# Designing a nanobody against nuclear transport factor 2

The target is nuclear transport factor 2 from Penicillium: MADFKEIAQNFVTYYYTNFDADRTKLAMLYREESNLTFQEADVQGAAAIMEKITTLGFNQVRHEITSIDTQPTPAGGLIVTVIGGLITDGEERPQNFYQTFHLVPEANGGFWVANDMFRLTFPIA

The starting nanobody, numbered sequentially rather than by an antibody scheme: QVQLQESGGGLVQAGGSLRLSCAASGRTDGLNVMAWFRQTPGKEREFVAAIVLSNGYTLYADSVKGRLTISRGNAKNTVSLQMNVLKPDDTAVYYCAAYGVESRLFFAYWGQGTQVTVSS

Co-folded model of the target and the binder:
Amino acid sequence: MADFKEIAQNFVTYYYTNFDADRTKLAMLYREESNLTFQEADVQGAAAIMEKITTLGFNQVRHEITSIDTQPTPAGGLIVTVIGGLITDGEERPQNFYQTFHLVPEANGGFWVANDMFRLTFPIA
Amino acid sequence: QVQLQESGGGLVQAGGSLRLSCAASGRTDGLNVMAWFRQTPGKEREFVAAIVLSNGYTLYADSVKGRLTISRGNAKNTVSLQMNVLKPDDTAVYYCAAYGVESRLFFAYWGQGTQVTVSS
Repeated sequence: MADFKEIAQNFVTYYYTNFDADRTKLAMLYREESNLTFQEADVQGAAAIMEKITTLGFNQVRHEITSIDTQPTPAGGLIVTVIGGLITDGEERPQNFYQTFHLVPEANGGFWVANDMFRLTFPIA
Repeated sequence: QVQLQESGGGLVQAGGSLRLSCAASGRTDGLNVMAWFRQTPGKEREFVAAIVLSNGYTLYADSVKGRLTISRGNAKNTVSLQMNVLKPDDTAVYYCAAYGVESRLFFAYWGQGTQVTVSS
């Protein structure tokens, strides 16, 4: 029961390290049933998700993680919410973001991403 | 199944250096990222550094930039953490982690940890 926070930390490290280094490596985490919300766009399926991620219009990004919140789900999965800063090439100021993953387990103990919601946030006065 | 073994921990005076190593063995074909975390008693594990095994891309926690360096070792699926200018606040158990995807599923593994103690 205590391992879900460690699973979330491991996943977040893997996800953003690969996203920043070579985001094409993330393709195998998504399936036909997977859904991504990226800002205002909703896409479904591994191919559409990877097309969206790889065509974002910036080459270099760095994610800086501020916090990770995690809860187990009744079906044995995890909801993982990440809050942090995103730095793109040519920008000096980080942009605040949050991203929420739903990790679904399989019998062998591995996980895939069923839901993924990403949003850059802006300060509200 | 993947097993991780850390080594290189110990006692060192403030300002000193240590080099930690971690080797992954077993079914390592799917491993893509290796990382170091650390934990002091009563606190959660905190991220230290990660490296992509295929191309050497690195990521560091802000608190360790410039002092700690992760690199790939000479042997396949081996990483090290060079720790310079150590401070008492660096005292912790250091854990190696390894991650990858196999059969379209994410898997993660931890080592047992190695103690680093920095004395004043």

Every structure and binding outcome here is a computational prediction, with no laboratory measurement behind it.

## Candidate 1

Problem: The template, our best design so far, begins as the starting nanobody. A50G+S54N+V101L+F106R changes its Ala50 and Ser54, which graze the target; Val101, against target Tyr14, Met28 and Leu29; and Phe106, against target Asn10, Phe11 and Tyr14. True or false: predicted binding falls below the template's.

Solution: True, by a wide margin, so the template stays. No reliable binding arrangement emerges. Putting charged arginine against aromatic rings is a plausible cause, though the replacements cannot be separated.

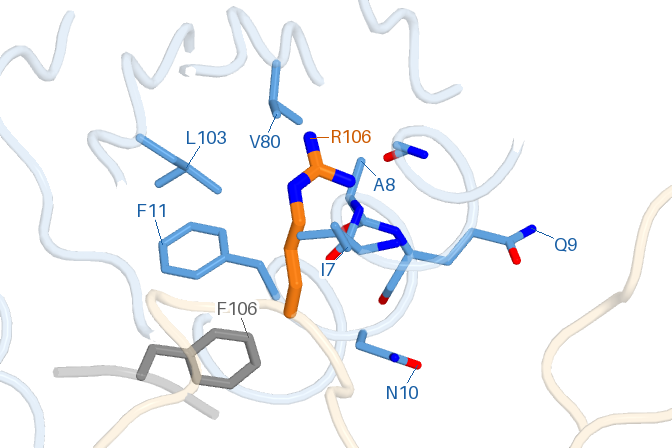
F106R overlaid on the template's pose near target Asn10 and Phe11, with the old side chain gray, the new one orange and target residues blue. Throughout, dashed lines are the polar contacts of just the one model drawn; only those that persist from model to model count as bonds in the text.

## Candidate 2

Problem: Y57Q+Y99D+L105M alters binder Tyr57, resting on target Asp20 and Ala21; Tyr99, against target Asn10, Thr13 and Tyr14; and Leu105, against target Glu106 and Gly110 through Trp112. Is this tolerated without losing predicted affinity?

Solution: No, predicted affinity drops. The binder shifts: Gln57 hydrogen-bonds to the target's Asp20 backbone, but Asp99 retains only target Tyr14 and Met105 hardly makes contact. Thinner packing by CDR3, the third binding loop, probably outweighs the gains.

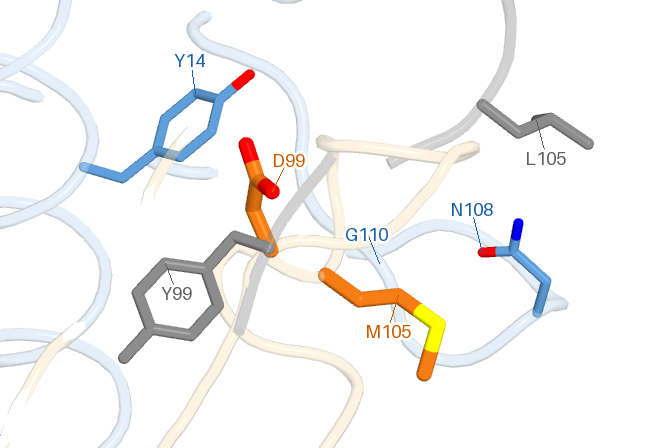
L105M and Y99D near target Tyr14, Asn108 and Gly110, with the template overlaid on the candidate's pose.

## Candidate 3

Problem: Y57L+Y99W+F106Y removes the binder's ring beside target Asp20 and Ala21 and enlarges those meeting target Asn10 and Tyr14. What does it do to the modelled strength of the complex?

Solution: The modelled complex weakens greatly, leaving no trustworthy contacts to inspect. The larger rings may crowd the target helix, but the loss of binder Tyr57 could also matter.

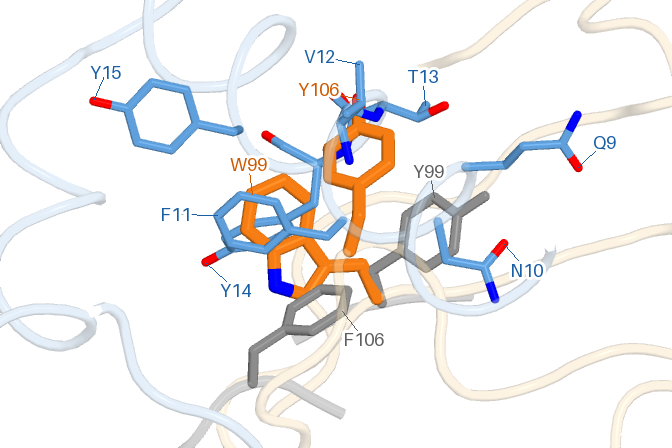
F106Y and Y99W overlaid on the template's pose near target Asn10, Phe11 and Tyr14.

## Candidate 4

Problem: R104L replaces binder Arg104, which hydrogen-bonds to the backbone of target Tyr30 but sits near another positive charge, target Arg31. True or false: the binder is no longer predicted to bind as well as the template.

Solution: True, predicted binding is far weaker, and the binder's placement becomes uncertain. Removing the charge repulsion is apparently not enough; a branched, greasy side chain may fit this spot poorly.

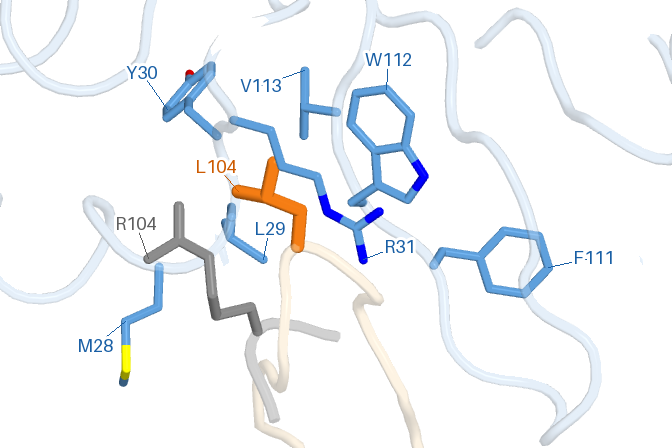
R104L overlaid on the template's pose near target Tyr30 and Arg31.

## Candidate 5

Problem: F107Y adds a hydroxyl to binder Phe107, which lies across target Asn108, Gly109 and Gly110. Does predicted affinity survive the addition?

Solution: No, computed affinity falls steeply, and no dependable complex forms in the model. A hydroxyl can be costly to bury, but the known contacts do not explain so large a loss.

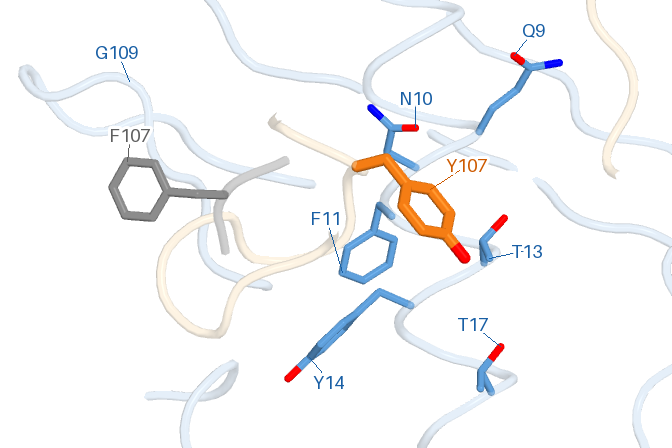
F107Y overlaid on the template's pose, with target Asn10, Tyr14 and Gly109.

## Candidate 6

Problem: F106L changes binder Phe106, whose ring meets target Asn10, Phe11 and Tyr14 while its backbone hydrogen-bonds to that of target Phe111. What happens to the predicted strength of the complex?

Solution: It is predicted to weaken sharply, with no clear docking position. Leucine is also hydrophobic, so this lone replacement suggests that the site needs phenylalanine's size and flat shape.

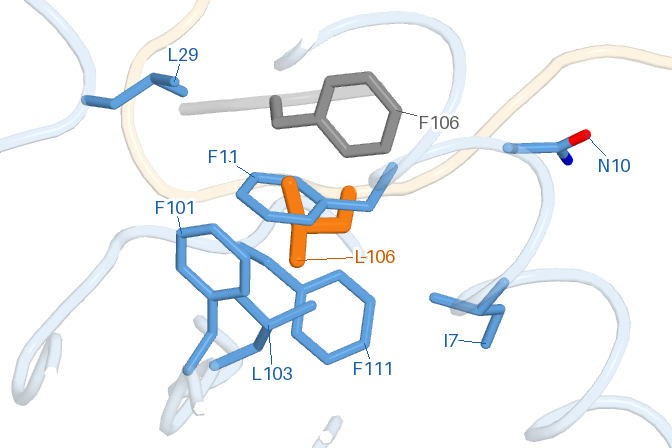
F106L overlaid on the template's pose near target Asn10, Phe11 and Phe111.

## Candidate 7

Problem: Y99F+R104G+L105T+F107Y removes the binder groups that hydrogen-bond to target Asn10 and Tyr30, and changes binder Leu105 and Phe107, both touching target Gly110. True or false: predicted binding falls short of the template's.

Solution: True, it is predicted to bind less well. Binder Phe99 keeps its packing, the Gly104 backbone hydrogen-bonds to target Arg31, and Thr105 and Tyr107 do so to target Asn108. Position 105 loses target Trp112, however, and the new polar contacts may not repay that loss.

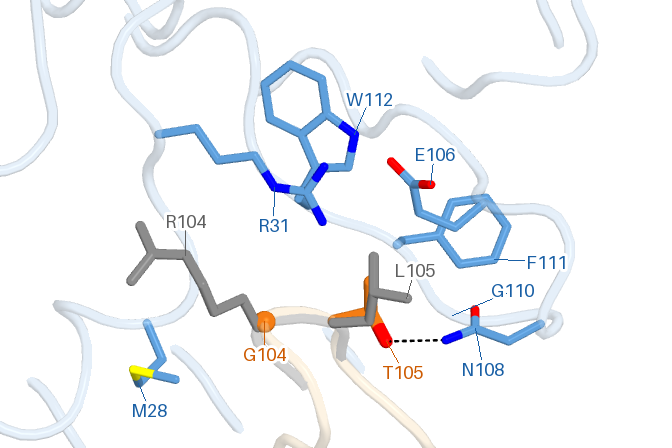
L105T and R104G near target Arg31, Asn108 and Trp112.

## Candidate 8

Problem: Y99D+L105N+F106M replaces the binder's Tyr99 and Phe106, against target Asn10 and Tyr14, and its Leu105, against target Trp112. Can the template accept this without losing predicted affinity?

Solution: No, the predicted loss is large, and the binder cannot be placed reliably. Removing two rings while making a leucine polar probably strips away too much hydrophobic surface, though no single replacement can be blamed.

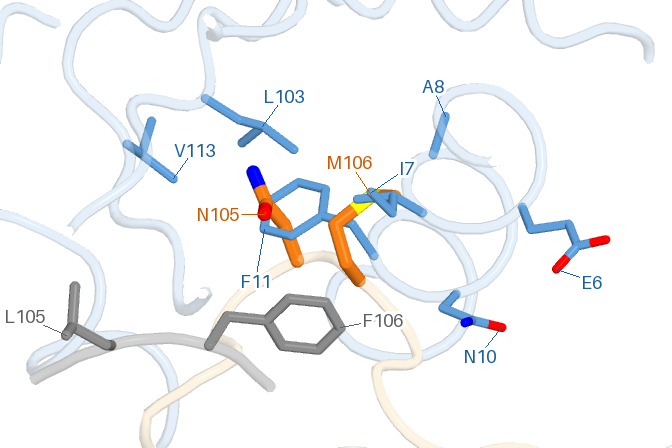
L105N and F106M overlaid on the template's pose near target Ile7, Asn10 and Phe11.

## Candidate 9

Problem: V52H+R104E+L105M enlarges binder Val52, which brushes target Thr17, Asn18 and Ala21, reverses the charge beside target Arg31, and replaces the leucine on target Phe111 and Trp112. How does the modelled strength of the complex respond?

Solution: The modelled complex is much weaker. Binder His52 gains a hydrogen bond to target Asn18, but Glu104 settles against target Met28 without forming a salt bridge to Arg31. Binder Met105 loses target Phe111 and Trp112, and binder Asn32 and Val33 lose target Tyr14. That missing packing likely dominates.

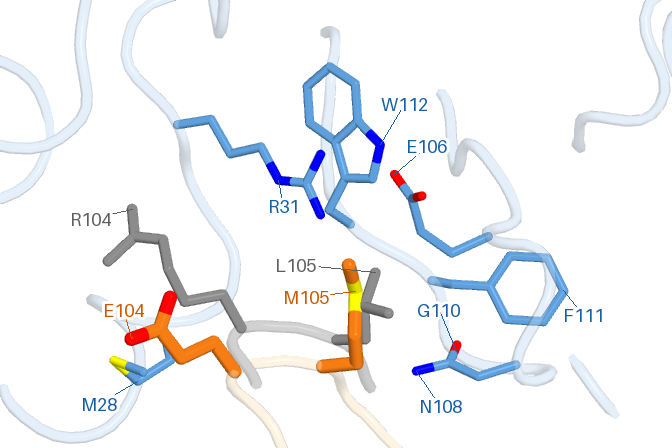
L105M and R104E near target Met28, Arg31 and Trp112.

## Candidate 10

Problem: R104G removes the binder side chain that hydrogen-bonds to target Tyr30 and approaches target Arg31. True or false: the binder is now expected to bind less well than the template.

Solution: False; it is predicted to bind better, and R104G joins the template. Gly104 only skims target Met28, Leu29, Phe111 and Trp112, and binder Asp62 no longer sits near the similarly charged target Glu64. Since leucine also removes the charge yet fares badly, glycine's small size or backbone freedom probably helps the loop settle.

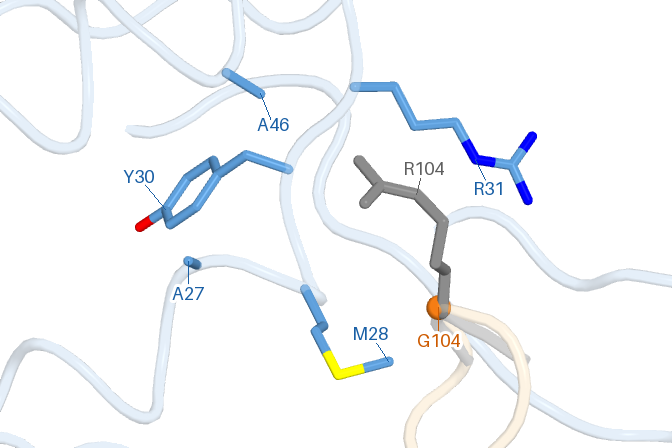
R104G near target Met28, Tyr30 and Arg31.

## Candidate 11

Problem: L59I+Y99D+G100N changes binder Leu59, lightly touching target Thr17 and Arg62; Tyr99, against target Asn10, Thr13 and Tyr14; and Gly100, grazing target Tyr14. Is predicted affinity preserved?

Solution: No, predicted affinity drops heavily. Binder Asp99 holds only target Tyr14, Ile59 stays marginal and Asn100 finds no lasting partner. The salt bridge from binder Glu44 to target Lys5 also disappears. As in candidate 2, a short, charged aspartate seems a poor substitute for a ring.

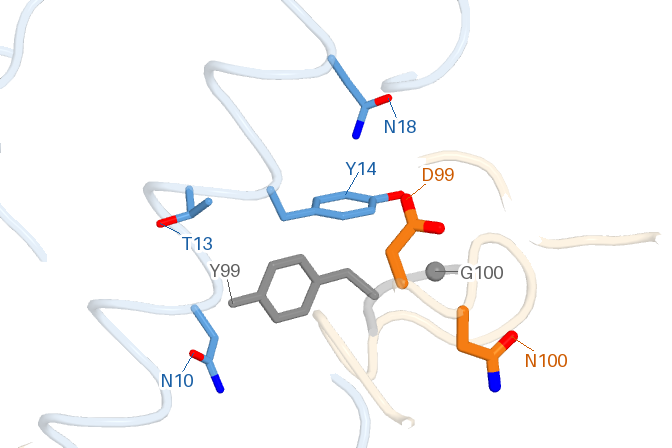
Y99D and G100N near target Asn10, Thr13 and Tyr14.

## Candidate 12

Problem: V52T+Y99F+F107Y+A108Y changes binder Val52, grazing target Thr17 and Ala21; Tyr99, hydrogen-bonded to target Asn10; Phe107, across target Asn108 through Gly110; and Ala108, touching only target Asn10. What does this do to the predicted strength of the complex?

Solution: It strengthens the predicted complex, and all four replacements enter the template. Binder Tyr108 covers target Glu6, Ile7 and Asn10, and both it and binder Trp110 hydrogen-bond to that glutamate, although binder Arg45 loses its salt bridge there. Binder Thr52 sits more firmly on target Thr17 and Ala21.

Broader coverage of the helix plausibly explains the gain. F107Y, damaging alone, is accommodated here, so its effect appears to depend on the surrounding sequence.

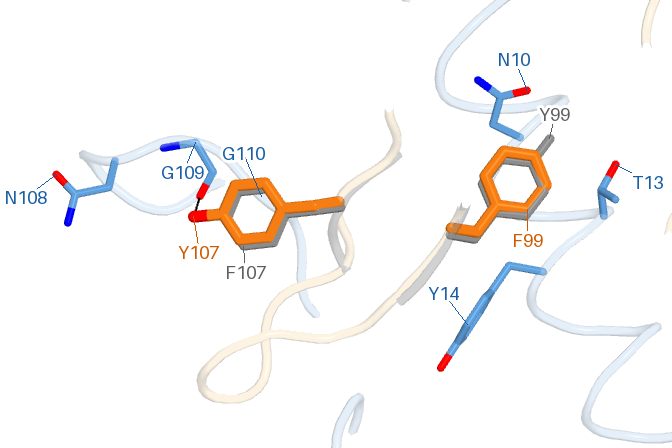
Y99F and F107Y near target Asn10, Tyr14 and Gly110.

## Candidate 13

Problem: F99Q puts a flexible amide in place of the binder ring lying on target Asn10, Thr13 and Tyr14. True or false: predicted binding no longer matches the template's.

Solution: True, it is predicted to be far weaker, with no convincing bound structure. Tyrosine and phenylalanine both serve here, which suggests that the ring's packing matters more than hydrogen bonding.

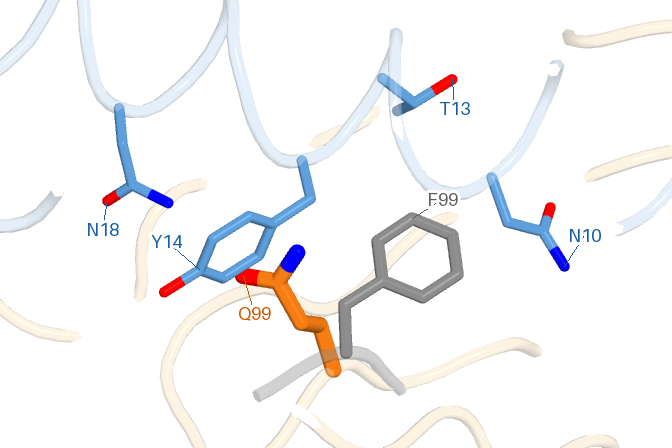
F99Q overlaid on the template's pose near target Asn10, Thr13 and Tyr14.

## Candidate 14

Problem: N32V+V101Y+L105V+F106I changes binder Asn32, hydrogen-bonded to target Tyr14 and Asn18; Val101, against target Tyr14, Met28 and Leu29; and Leu105 and Phe106, both engaging target Phe111. Is this tolerated at no cost in computed affinity?

Solution: No, the computed cost is large. Binder Tyr101 adds a hydrogen bond to the target's Met28 backbone, but Val32 makes none. Val105 loses target Phe111 and Trp112, and Ile106 lacks the backbone bond to target Phe111. These smaller, branched side chains may loosen the loop's hold on the target strand.

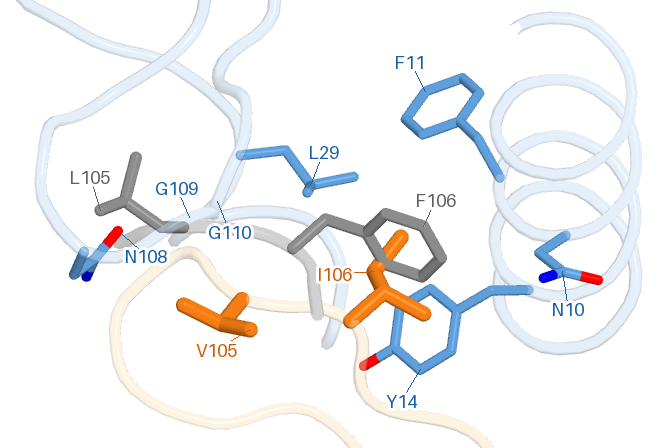
L105V and F106I near target Phe11, Tyr14 and Gly110.

## Candidate 15

Problem: F99Y+L105F+Y108S restores the binder's hydroxyl near target Asn10, enlarges the leucine against target Trp112, and shrinks the tyrosine covering target Glu6 and Ile7. What becomes of the modelled strength of the complex?

Solution: Modelled strength falls greatly, and the binding geometry is unresolved. Binder Tyr99 works in earlier templates, so suspicion falls on crowding at position 105 or lost coverage at 108.

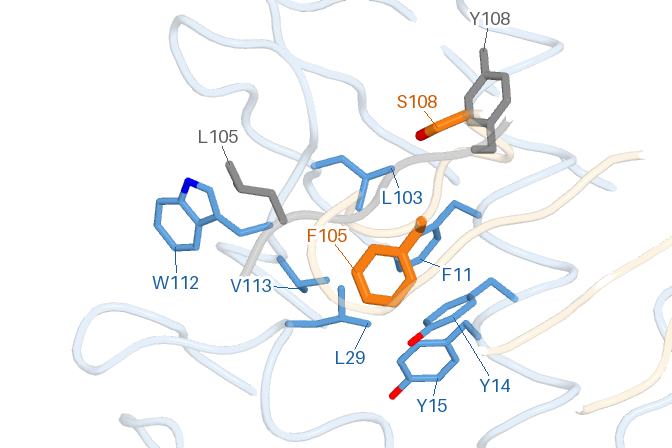
L105F and Y108S overlaid on the template's pose, with target Phe11, Tyr14 and Trp112.

## Candidate 16

Problem: L31I+T58A+G100L changes binder Leu31 and Thr58, neither in regular contact with the target, and Gly100, which brushes target Tyr14. True or false: the candidate is predicted to bind less well than the template.

Solution: False; predicted binding improves, and all three replacements join the template. Binder Ile31 and Ala58 make no lasting contact, and Leu100 still only brushes target Tyr14. The contacts do not explain the gain, though steadier loop shapes are one possibility.

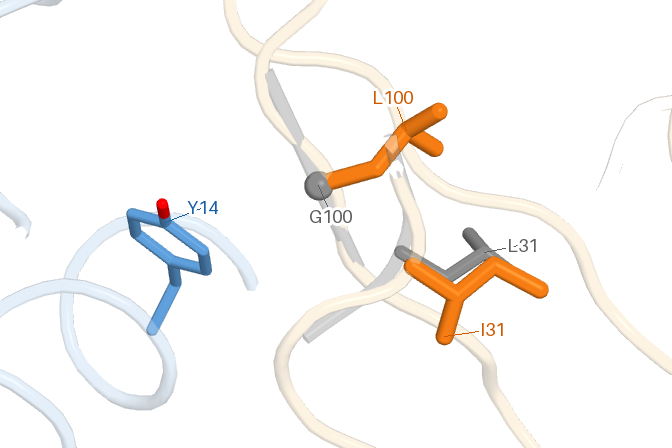
G100L and L31I shown with target Tyr14.

## Candidate 17

Problem: Y108V shortens binder Tyr108, which hydrogen-bonds to target Glu6 and also rests on target Ile7 and Asn10. Does predicted affinity hold up?

Solution: No, predicted affinity falls a long way. Val108 reaches only target Asn10, and binder Trp110 loses its hydrogen bond to target Glu6. Binder Arg45 regains its salt bridge to that glutamate, apparently without compensating. This isolated replacement points to the value of tyrosine's reach and hydroxyl.

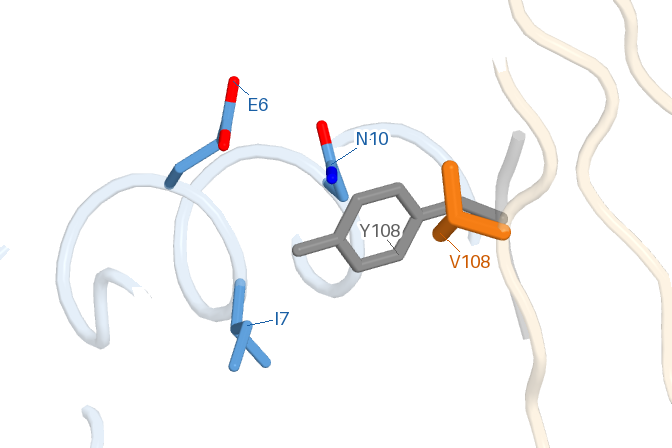
Y108V near target Glu6, Ile7 and Asn10.

## Candidate 18

Problem: A58Y+F99V+Y108N changes binder Ala58, which has no regular target partner, along with Phe99 and Tyr108, which together span the target helix from Glu6 to Tyr14. What does it do to the computed strength of the complex?

Solution: It greatly weakens the computed complex, leaving the binder without a credible position. Losing both rings is the likely cause, consistent with the single replacements in candidates 13 and 17.

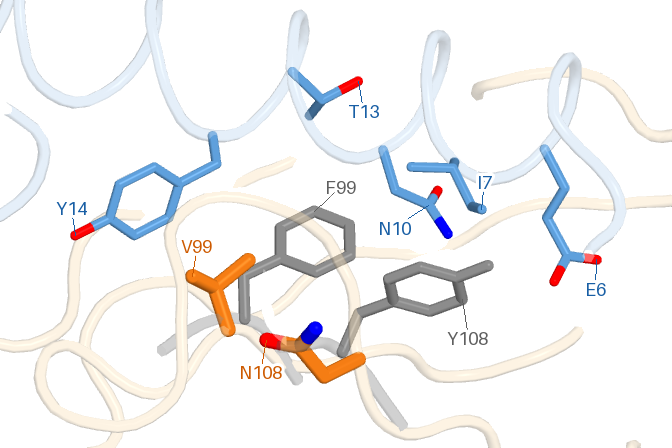
F99V and Y108N overlaid on the template's pose near target Glu6, Asn10 and Tyr14.

## What this target wants from a binder

The best design is candidate 16, which carries L31I+V52T+T58A+Y99F+G100L+R104G+F107Y+A108Y. It is predicted to bind far better than the starting nanobody, with a confidently modelled interface.

Its sequence: QVQLQESGGGLVQAGGSLRLSCAASGRTDGINVMAWFRQTPGKEREFVAAITLSNGYALYADSVKGRLTISRGNAKNTVSLQMNVLKPDDTAVYYCAAFLVESGLFYYYWGQGTQVTVSS

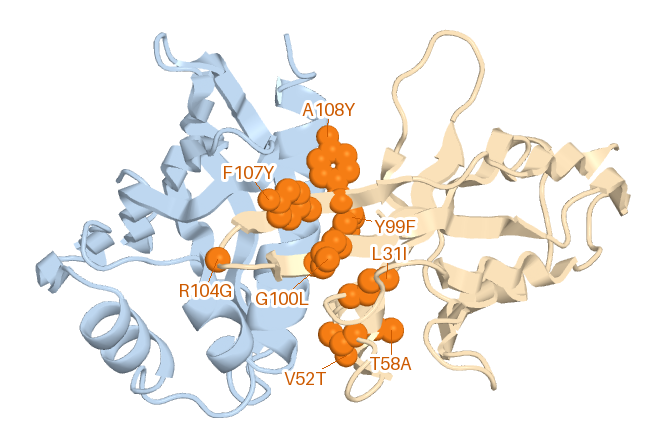
The whole final complex, with the target pale blue, the binder pale orange and side chains that differ from the start as orange spheres.

The predictions favor aromatic rings along the target helix from Glu6 to Tyr14. Binder Phe99, Phe106 and Tyr108 supply them, and each suffers from a lone nonaromatic replacement. Hydrogen bonds flank this packing, from binder Tyr108 and Trp110 to target Glu6, and from binder Asn32 to target Asn18.

On the neighboring target strand, the models favor binder Leu105 against target Phe111 and Trp112, with the backbone bond from binder Phe106 intact. They also prefer glycine at binder position 104. Binder Thr52, Tyr57, Val101 and Tyr107 add packing, though their individual benefits are not established.

The predictions argue against small or polar substitutes for the rings at 99 and 108, leucine at 104, and every replacement tried at 106. Changes at 105 also fare poorly, though they appear only in combinations. Above all, avoid giving up close packing to gain a hydrogen bond: against this target, that trade repeatedly accompanies weaker predicted binding.